Scientist: The target is a SWIM-type domain-containing protein from a marine sediment metagenome.

Target sequence: MISDDIELNANHTHWMMASYKHYVIADHDAENRITDQEKGERVKWCKENLDLRYYRNNPSWCCSSQVNKSGHCPHWVFYFMKVEDAAAFKLRWK

Starting nanobody, numbered sequentially like the target: QVQLVETGGGLVQPGGSLKLSCAASGSSYTYQVWGWYRQAPGKQRELVATMAGDVARISEDSVKGRFTISRDNAKNTVYLQMNSLKPEDTAVYYCNAFPDVYSDEDYWGQGTQVTVSS

The predicted pose of the binder on its target:
Amino acid sequence: MISDDIELNANHTHWMMASYKHYVIADHDAENRITDQEKGERVKWCKENLDLRYYRNNPSWCCSSQVNKSGHCPHWVFYFMKVEDAAAFKLRWK
Amino acid sequence: QVQLVETGGGLVQPGGSLKLSCAASGSSYTYQVWGWYRQAPGKQRELVATMAGDVARISEDSVKGRFTISRDNAKNTVYLQMNSLKPEDTAVYYCNAFPDVYSDEDYWGQGTQVTVSS
């Protein structure tokens, strides 16, 4: 059982894009994913610094791994309903 | 073409105030994503405050309640009001800006020194 409902399976990302207009790719590049520890650090920061609200049972921010455009390996992507949350995340982790 | 210029730094006694400005020039559009960072000697640069559109956020706990970020879209400028300054706030302060959250191109200012000393 997943203990956090903000970490979603990559297979659900298509319908997630309809709910989330803003995103930040967290991986360093197509061949160099962030580690589980680095992903955990970003999730912790979001829990401490961004409001988490639910709209029709969807969290206002979440993350998921997904295959990049080249199809090589999953990318960690953070999704946000609010542009200001995406901007704060981008500035923190750039 | 695009330049960010920080101003307003200087030497101030503990408990004093300073207001930093960061103005963007050479751009045909208003910047939507701004960050203030600081770097003290021997330390890594840290994010202090952000402005996304009109939404302000203080990112560093030690300055919450003392620092305020604001913007003037007509002047393409962001400000950092720093009150109740402490010696630990001594650093070079840098601004950073993206046109929007989706842009890969950002710009940095040259930095402005803030020194808080008795």
């Amino acid at each position: 059982m997943i203990s956090d409902d903000i970490e979603l399976n990559a297979n659900h990302t298509h319908w997630m894009m309809a709910s989330y207009k803003h995103y930040v790719i967290a991986d360093h590049d197509a061949e160099n994913r962030i580690t589980d520890q680095e992903k955990g650090e970003r999730v912790k920061w979001c829990k401490e610094n961004l409001d988490l609200r639910y709209y029709r049972n969807n969290p206002s921010w979440c993350c998921s791994s997904q295959v990049n455009k080249s199809g090589h390996c999953p990318h960690w992507v953070f999704y946000f309903m609010k542009v200001e949350d995406a901007a704060a995340f981008k500035l923190r982790w750039k | 073409q695009v330049q960010l210029v920080e101003t307003g730094g200087g030497l101030v006694q503990p408990g004093g105030s300073l207001k930093l400005s960061c103005a963007a020039s050479g751009s045909s559009y208003t910047y939507q994503v701004w960050g203030w960072y600081r770097q003290a000697p021997g330390k890594q640069r840290e994010l202090v405050a952000t402005m996304a559109g009109d939404v302000a956020r203080i990112s560093e706990d030690s300055v919450k309640g003392r620092f305020t970020i604001s913007r003037d879209n007509a002047k393409n400028t962001v400000y950092l009001q720093m009150n109740s300054l402490k010696p630990e706030d001594t650093a070079v302060y840098y601004c950073n800006a993206f046109p929007d959250v989706y842009s890969d191109e950002d710009y940095w200012g040259q930095g402005t020194q803030v020194t808080v000393s008795s």

All the structures and binding outcomes here are computational predictions, and none has been measured.

What does A52F+F98I+S103L+D104E do to the nanobody?

Colleague: Predicted binding is greatly reduced, and no reliable complex emerges. In the starting binder, A52 rests against target E84, F98 lies across target K90, L91 and K94, and S103 makes a backbone hydrogen bond with K90. Binder D104 has no stable contact. Crowding at 52 or losing the aromatic ring at 98 could be responsible.

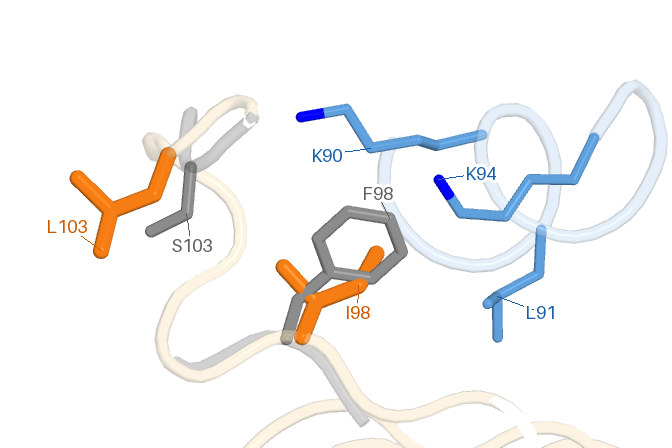
F98I and S103L near target K90, L91 and K94, with old side chains gray, new ones orange and target residues blue. The close-ups each come from a single predicted structure, whose polar contacts are dashed; only those that persist from model to model count as bonds in the text.

Scientist: And V55D+V101L?

Colleague: Predicted binding is reduced. Binder D55 puts a negative charge beside target E84, where valine was neutral, so repulsion is a likely cost. Binder L101 keeps the backbone hydrogen bond with target K90 and the contacts with A86 and A87, but trades V83 for H22 and closer packing against K90.

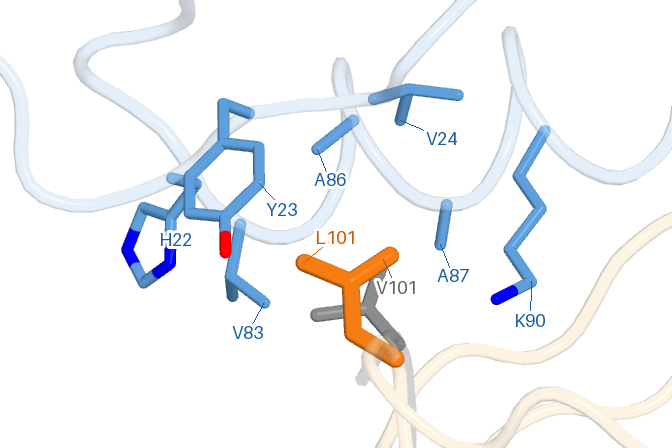
V101L with target H22, V83, A86, A87 and K90.

Scientist: How does R57N+V101D+S103R+D106L fare?

Colleague: There is a large reduction in predicted binding, with no dependable pose. The variant removes the salt bridge from binder D106 to target K94 and shortens R57, which touched target A88. It also puts a charge at binder 101, where valine met the nonpolar target residues V83, A86 and A87, probably a poor match.

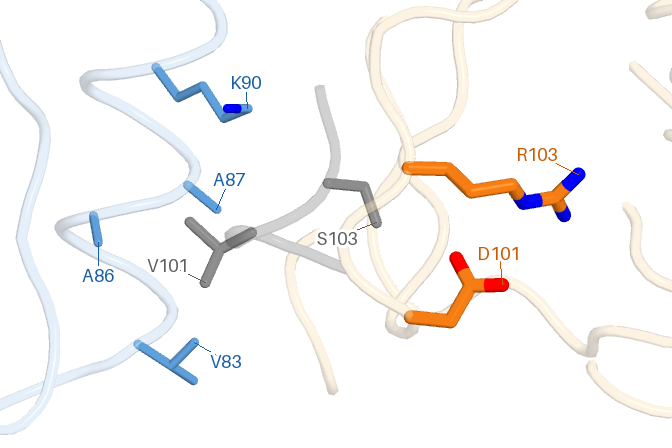
V101D and S103R laid onto the earlier pose, near target V83, A86, A87 and K90.

Scientist: What about W34I+G35I+Y102H+D106Y?

Colleague: It reduces predicted binding. Binder W34 and G35 only grazed target L91. Now I34 loses touch, while I35 presses against target A87, A88 and L91. The pose shifts, perhaps to make room, and binder Y37 loses its hydrogen bond to the L91 backbone. Binder H102 preserves the tyrosine's hydrogen bonds to target K21 and H22, but Y106 touches K94 without the salt bridge.

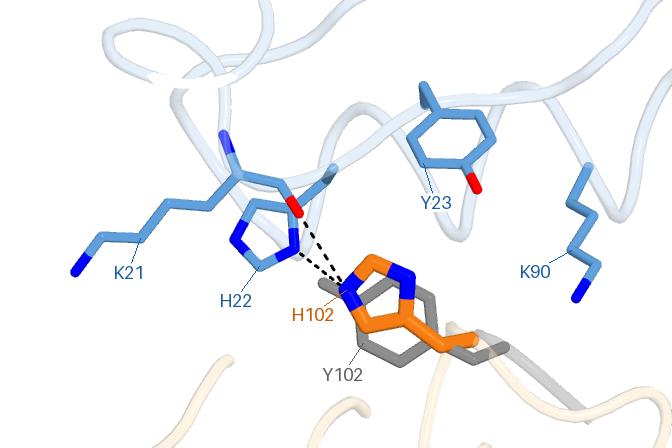
Y102H with target K21, H22, Y23 and K90.

Scientist: Suppose the mutations are G35Y+T50I+V55S+Y102M.

Colleague: Predicted binding is sharply reduced, and the placement becomes uncertain. Binder G35 and T50 both border target L91, so enlarging them may overfill that space. Serine also offers target E84 less surface than binder V55 did, and methionine lacks the hydroxyl of binder Y102.

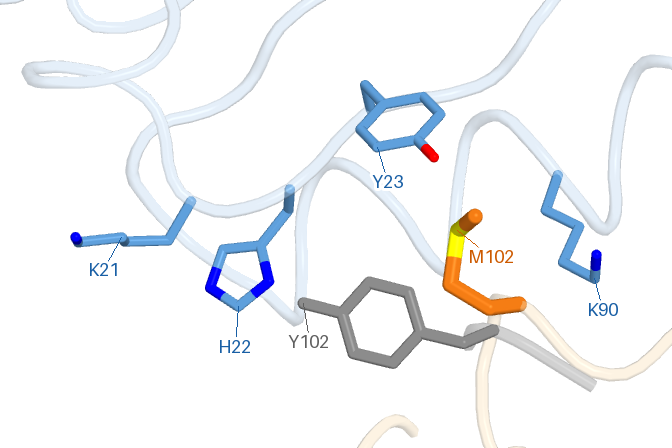
Y102M laid onto the earlier pose, near target K21, H22, Y23 and K90.

Scientist: What happens with S59L+F98Y?

Colleague: Predicted binding is improved, and this becomes the running best. Binder S59, in CDR2, had no lasting contact, whereas leucine reaches target W45 and N49. Binder Y98, in CDR3, covers target K90, L91 and K94 just as phenylalanine did, though Y37 loses contact with K94. Leucine against a tryptophan ring is a plausible hydrophobic gain, but neither mutation appears alone.

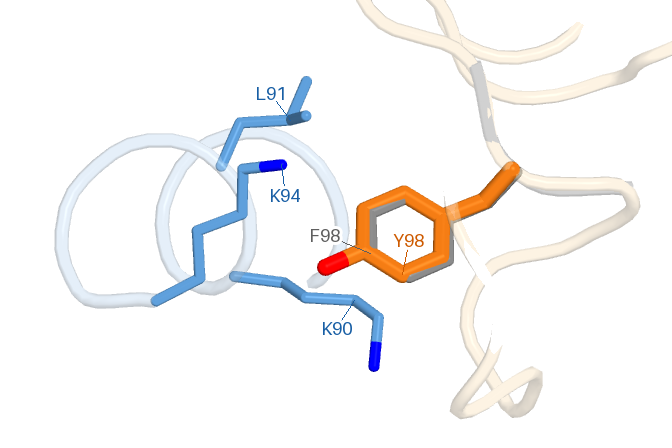
F98Y with target K90, L91 and K94.

Scientist: On that background, what does G35R+V101I+Y102T+D106E give?

Colleague: Greatly reduced predicted binding, without a trustworthy structure. Isoleucine at binder 101 and glutamate at 106 retain the chemistry that faced target A87 and K94, while threonine at 102 removes the ring beside target H22. The most drastic change replaces binder G35 with a long, charged residue next to target L91.

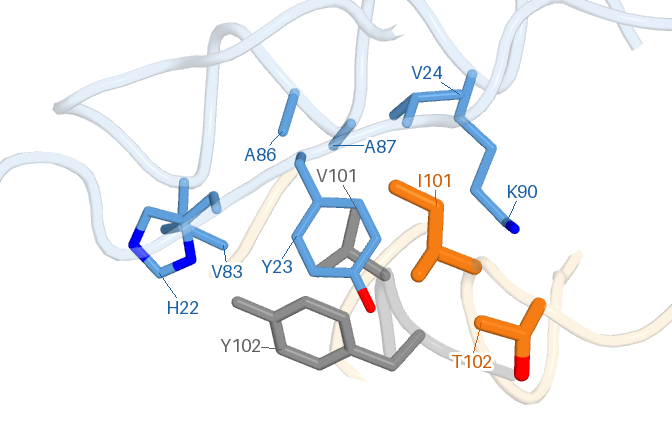
V101I and Y102T laid onto the earlier pose, near target H22, V83, A86, A87 and K90.

Scientist: And T30I+V55K?

Colleague: Predicted binding is essentially unchanged, so the running best stays. Binder 30 makes no consistent contact as either residue. Binder K55 lies against target E84 as valine did, but forms no salt bridge despite the opposite charges. Binder R57 also slips off target A88.

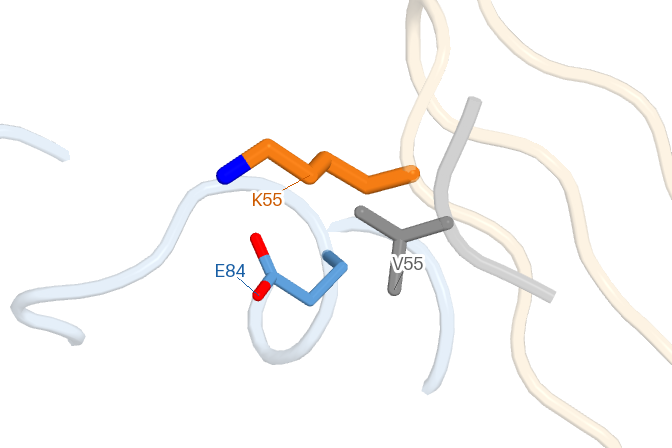
V55K with target E84.

Scientist: How about G35T+T50Q+A52S+L59I?

Colleague: Predicted binding is heavily reduced, with no convincing arrangement of the chains. Binder 35 and 50 both grow beside the hydrophobic target L91, which may not suit larger polar neighbors. Binder 52 gains a hydroxyl near target E84, and 59 changes shape where it met W45 and N49. Their effects cannot be separated.

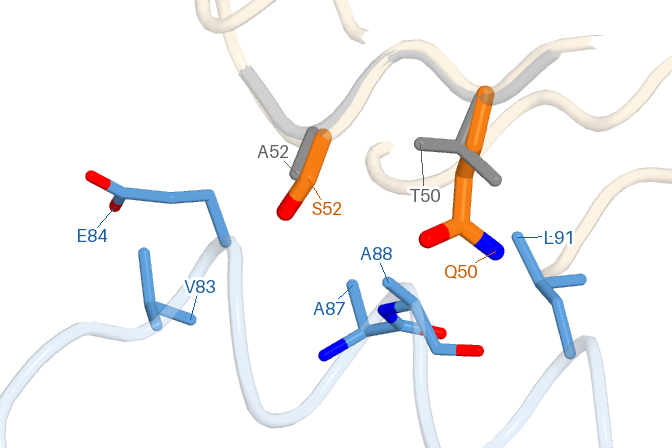
T50Q and A52S laid onto the earlier pose, near target V83, E84, A87, A88 and L91.

Scientist: What does R57P+Y98F do?

Colleague: It leaves predicted binding reduced. In the running best, binder R57 forms a salt bridge with target D85, hydrogen-bonds to the E84 backbone and touches A88, although it sits near the positive K82. Proline keeps only contact with E84. Binder F98 meets the same residues as tyrosine, so losing the arginine seems the likelier cause. Binder L59 also parts from target W45.

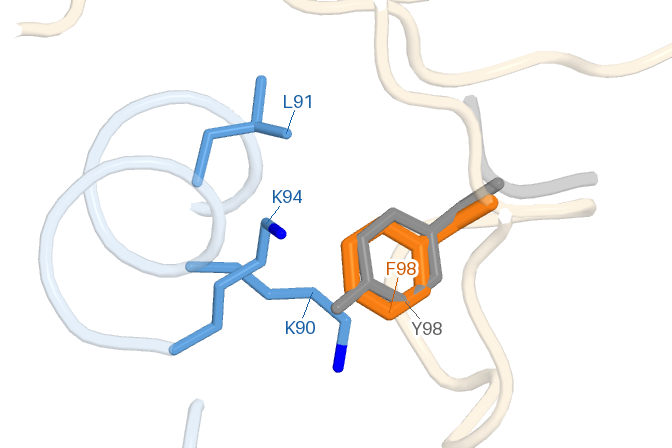
Y98F with target K90, L91 and K94.

Scientist: And with V33A+N96Y+Y98N+S103L?

Colleague: Predicted binding is much reduced. Binder A33 only brushes target A87 and L91, which valine covered, and N98 merely skims K90 where the ring spanned K90, L91 and K94. Binder Y96 contacts L91 and K94 but gives up asparagine's hydrogen bond to K94. Binder L103 retains the backbone bond with K90. The thinner cover around L91 probably matters.

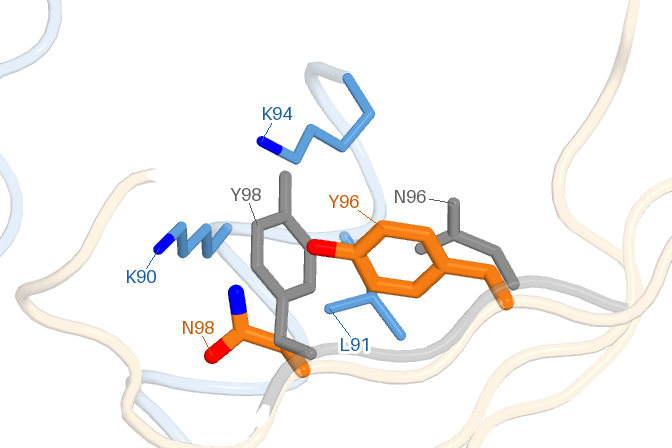
N96Y and Y98N with target K90, L91 and K94.

Scientist: Where does G35F+L59Y+N96R+S103D land?

Colleague: Predicted binding is strongly reduced, and the docking is unreliable. Binder R96 would bring a positive charge toward target K94, asparagine's hydrogen-bond partner. Rings at binder 35 and 59 add bulk near target L91 and W45. Any benefit from binder D103 being near target K90 is not apparent.

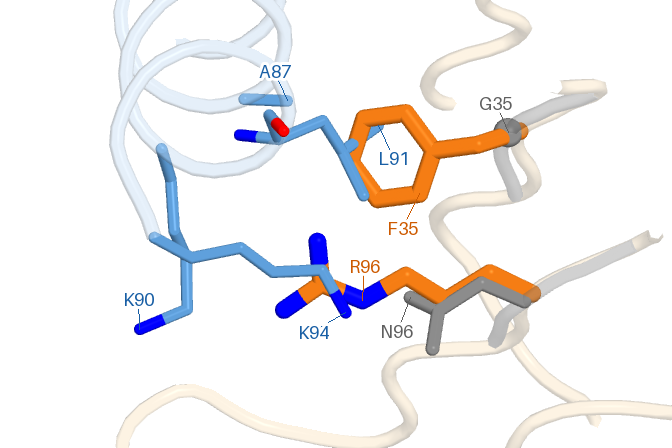
G35F and N96R laid onto the earlier pose, near target A87, K90, L91 and K94.

Scientist: What about V55K+A56G+P99L+Y102S?

Colleague: This improves predicted binding and becomes the running best. Here binder K55 does form a salt bridge with target E84, and A52 gains contact with V83. Binder 56 and 99 have no settled contact before or after. Meanwhile, binder S102 gives up the hydrogen bonds to target K21 and H22, R57 loses the E84 backbone bond and A88, and V101 leaves V83.

Since V55K made no evident difference alongside T30I, it cannot simply take the credit. The other mutations may let the loops settle differently, but the contacts do not fully explain the gain.

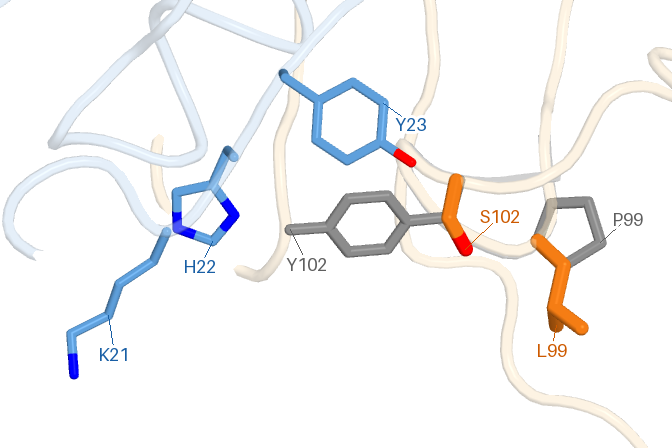
Y102S and P99L with target K21, H22 and Y23.

Scientist: From there, what does G35T+L59K+V101P+S103R do?

Colleague: Predicted binding is greatly reduced, with no clear binding mode. Binder 35 again grows beside target L91, and 59 becomes charged where leucine met W45. Binder V101 and S103 both made backbone hydrogen bonds with target K90. Proline could distort that loop, and arginine could repel the lysine.

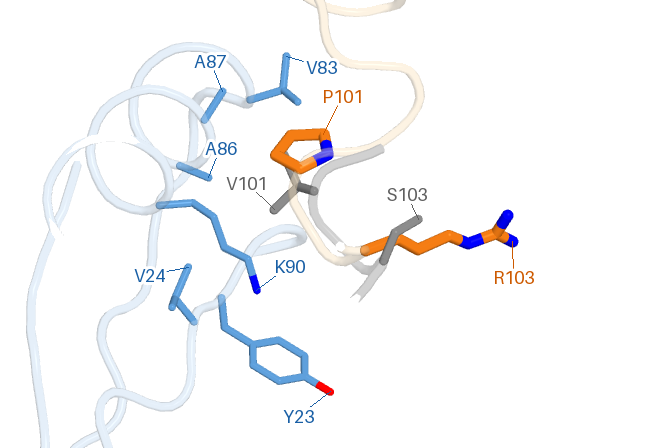
V101P and S103R with target V83, A86, A87 and K90.

Scientist: And A52I+R57W+Y98F+V101F?

Colleague: The reduction in predicted binding is large, and the pose is in doubt. Tryptophan at binder 57 cannot keep the salt bridge to target D85. Larger residues may not fit at binder 52, against target V83 and E84, or at 101, against A86 and A87. Phenylalanine at 98 made the same contacts as tyrosine earlier, so it is less suspect.

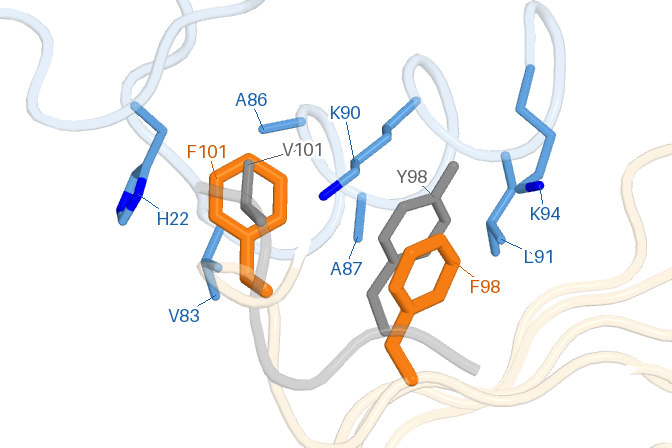
V101F and Y98F with target H22, V83, A86, A87, K90, L91 and K94.

Scientist: How does G35R+N96H fare?

Colleague: Predicted binding is severely reduced, and no credible complex forms. Arginine at binder 35 may crowd target L91, and histidine may disrupt the hydrogen bond from binder N96 to target K94. Every variant replacing G35 fares worse, though each carries other mutations too.

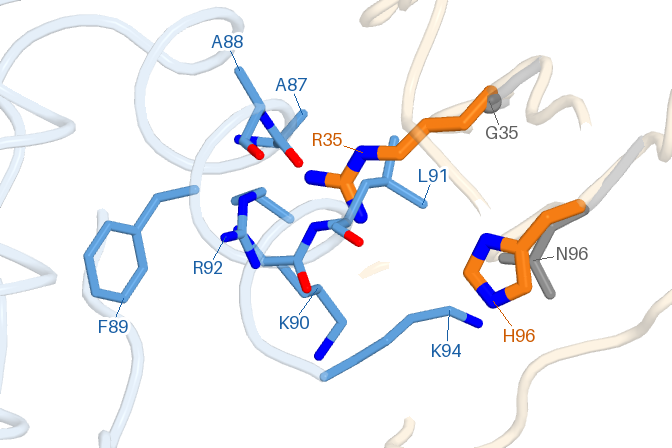
G35R and N96H laid onto the earlier pose, near target A87, A88, K90, L91 and K94.

Scientist: Which design is best overall?

Colleague: The one carrying V55K+A56G+S59L+F98Y+P99L+Y102S. Its predicted binding is greatly improved over the start, although the modelled interface is only moderately certain.

Its sequence is: QVQLVETGGGLVQPGGSLKLSCAASGSSYTYQVWGWYRQAPGKQRELVATMAGDKGRILEDSVKGRFTISRDNAKNTVYLQMNSLKPEDTAVYYCNAYLDVSSDEDYWGQGTQVTVSS

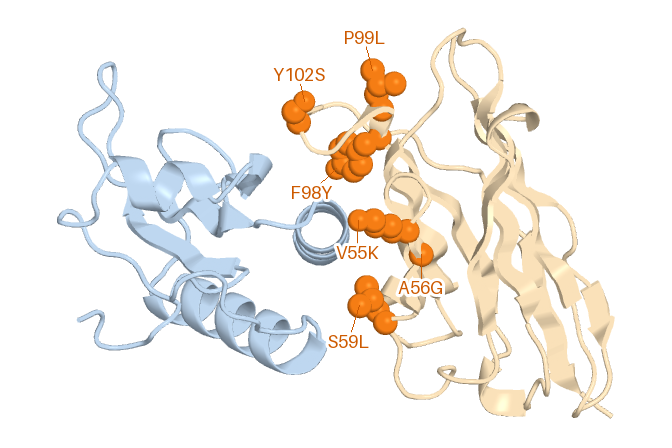
The whole final complex, with the target pale blue, the binder pale orange and side chains that differ from the start as orange spheres.

Scientist: So what does this target want from a binder?

Colleague: The predictions favor a close fit around the target helix from V83 to R92. Its L91 is surrounded by binder V33, Y37, L47, T50 and an aromatic ring at 98, with Y37 also bonding to its backbone and glycine apparently leaving room at 35. Compact residues suit binder 52 and 101, and leucine at 59 reaches target W45.

Around that core, they favor complementary charges: binder K55 and R57 for target E84 and D85, and binder D106, supported by N96 and W108, for target K94. Binder 101 and 103 hold target K90 through backbone hydrogen bonds, while the contacts with K21 and H22 appear dispensable.

They disfavor a side chain at binder 35, extra bulk at 52 or 101, losing the ring at 98 or the salt bridges at 57 and 106, and placing like charges beside target E84, K90 or K94. All of these are inferences from mutations made in combination.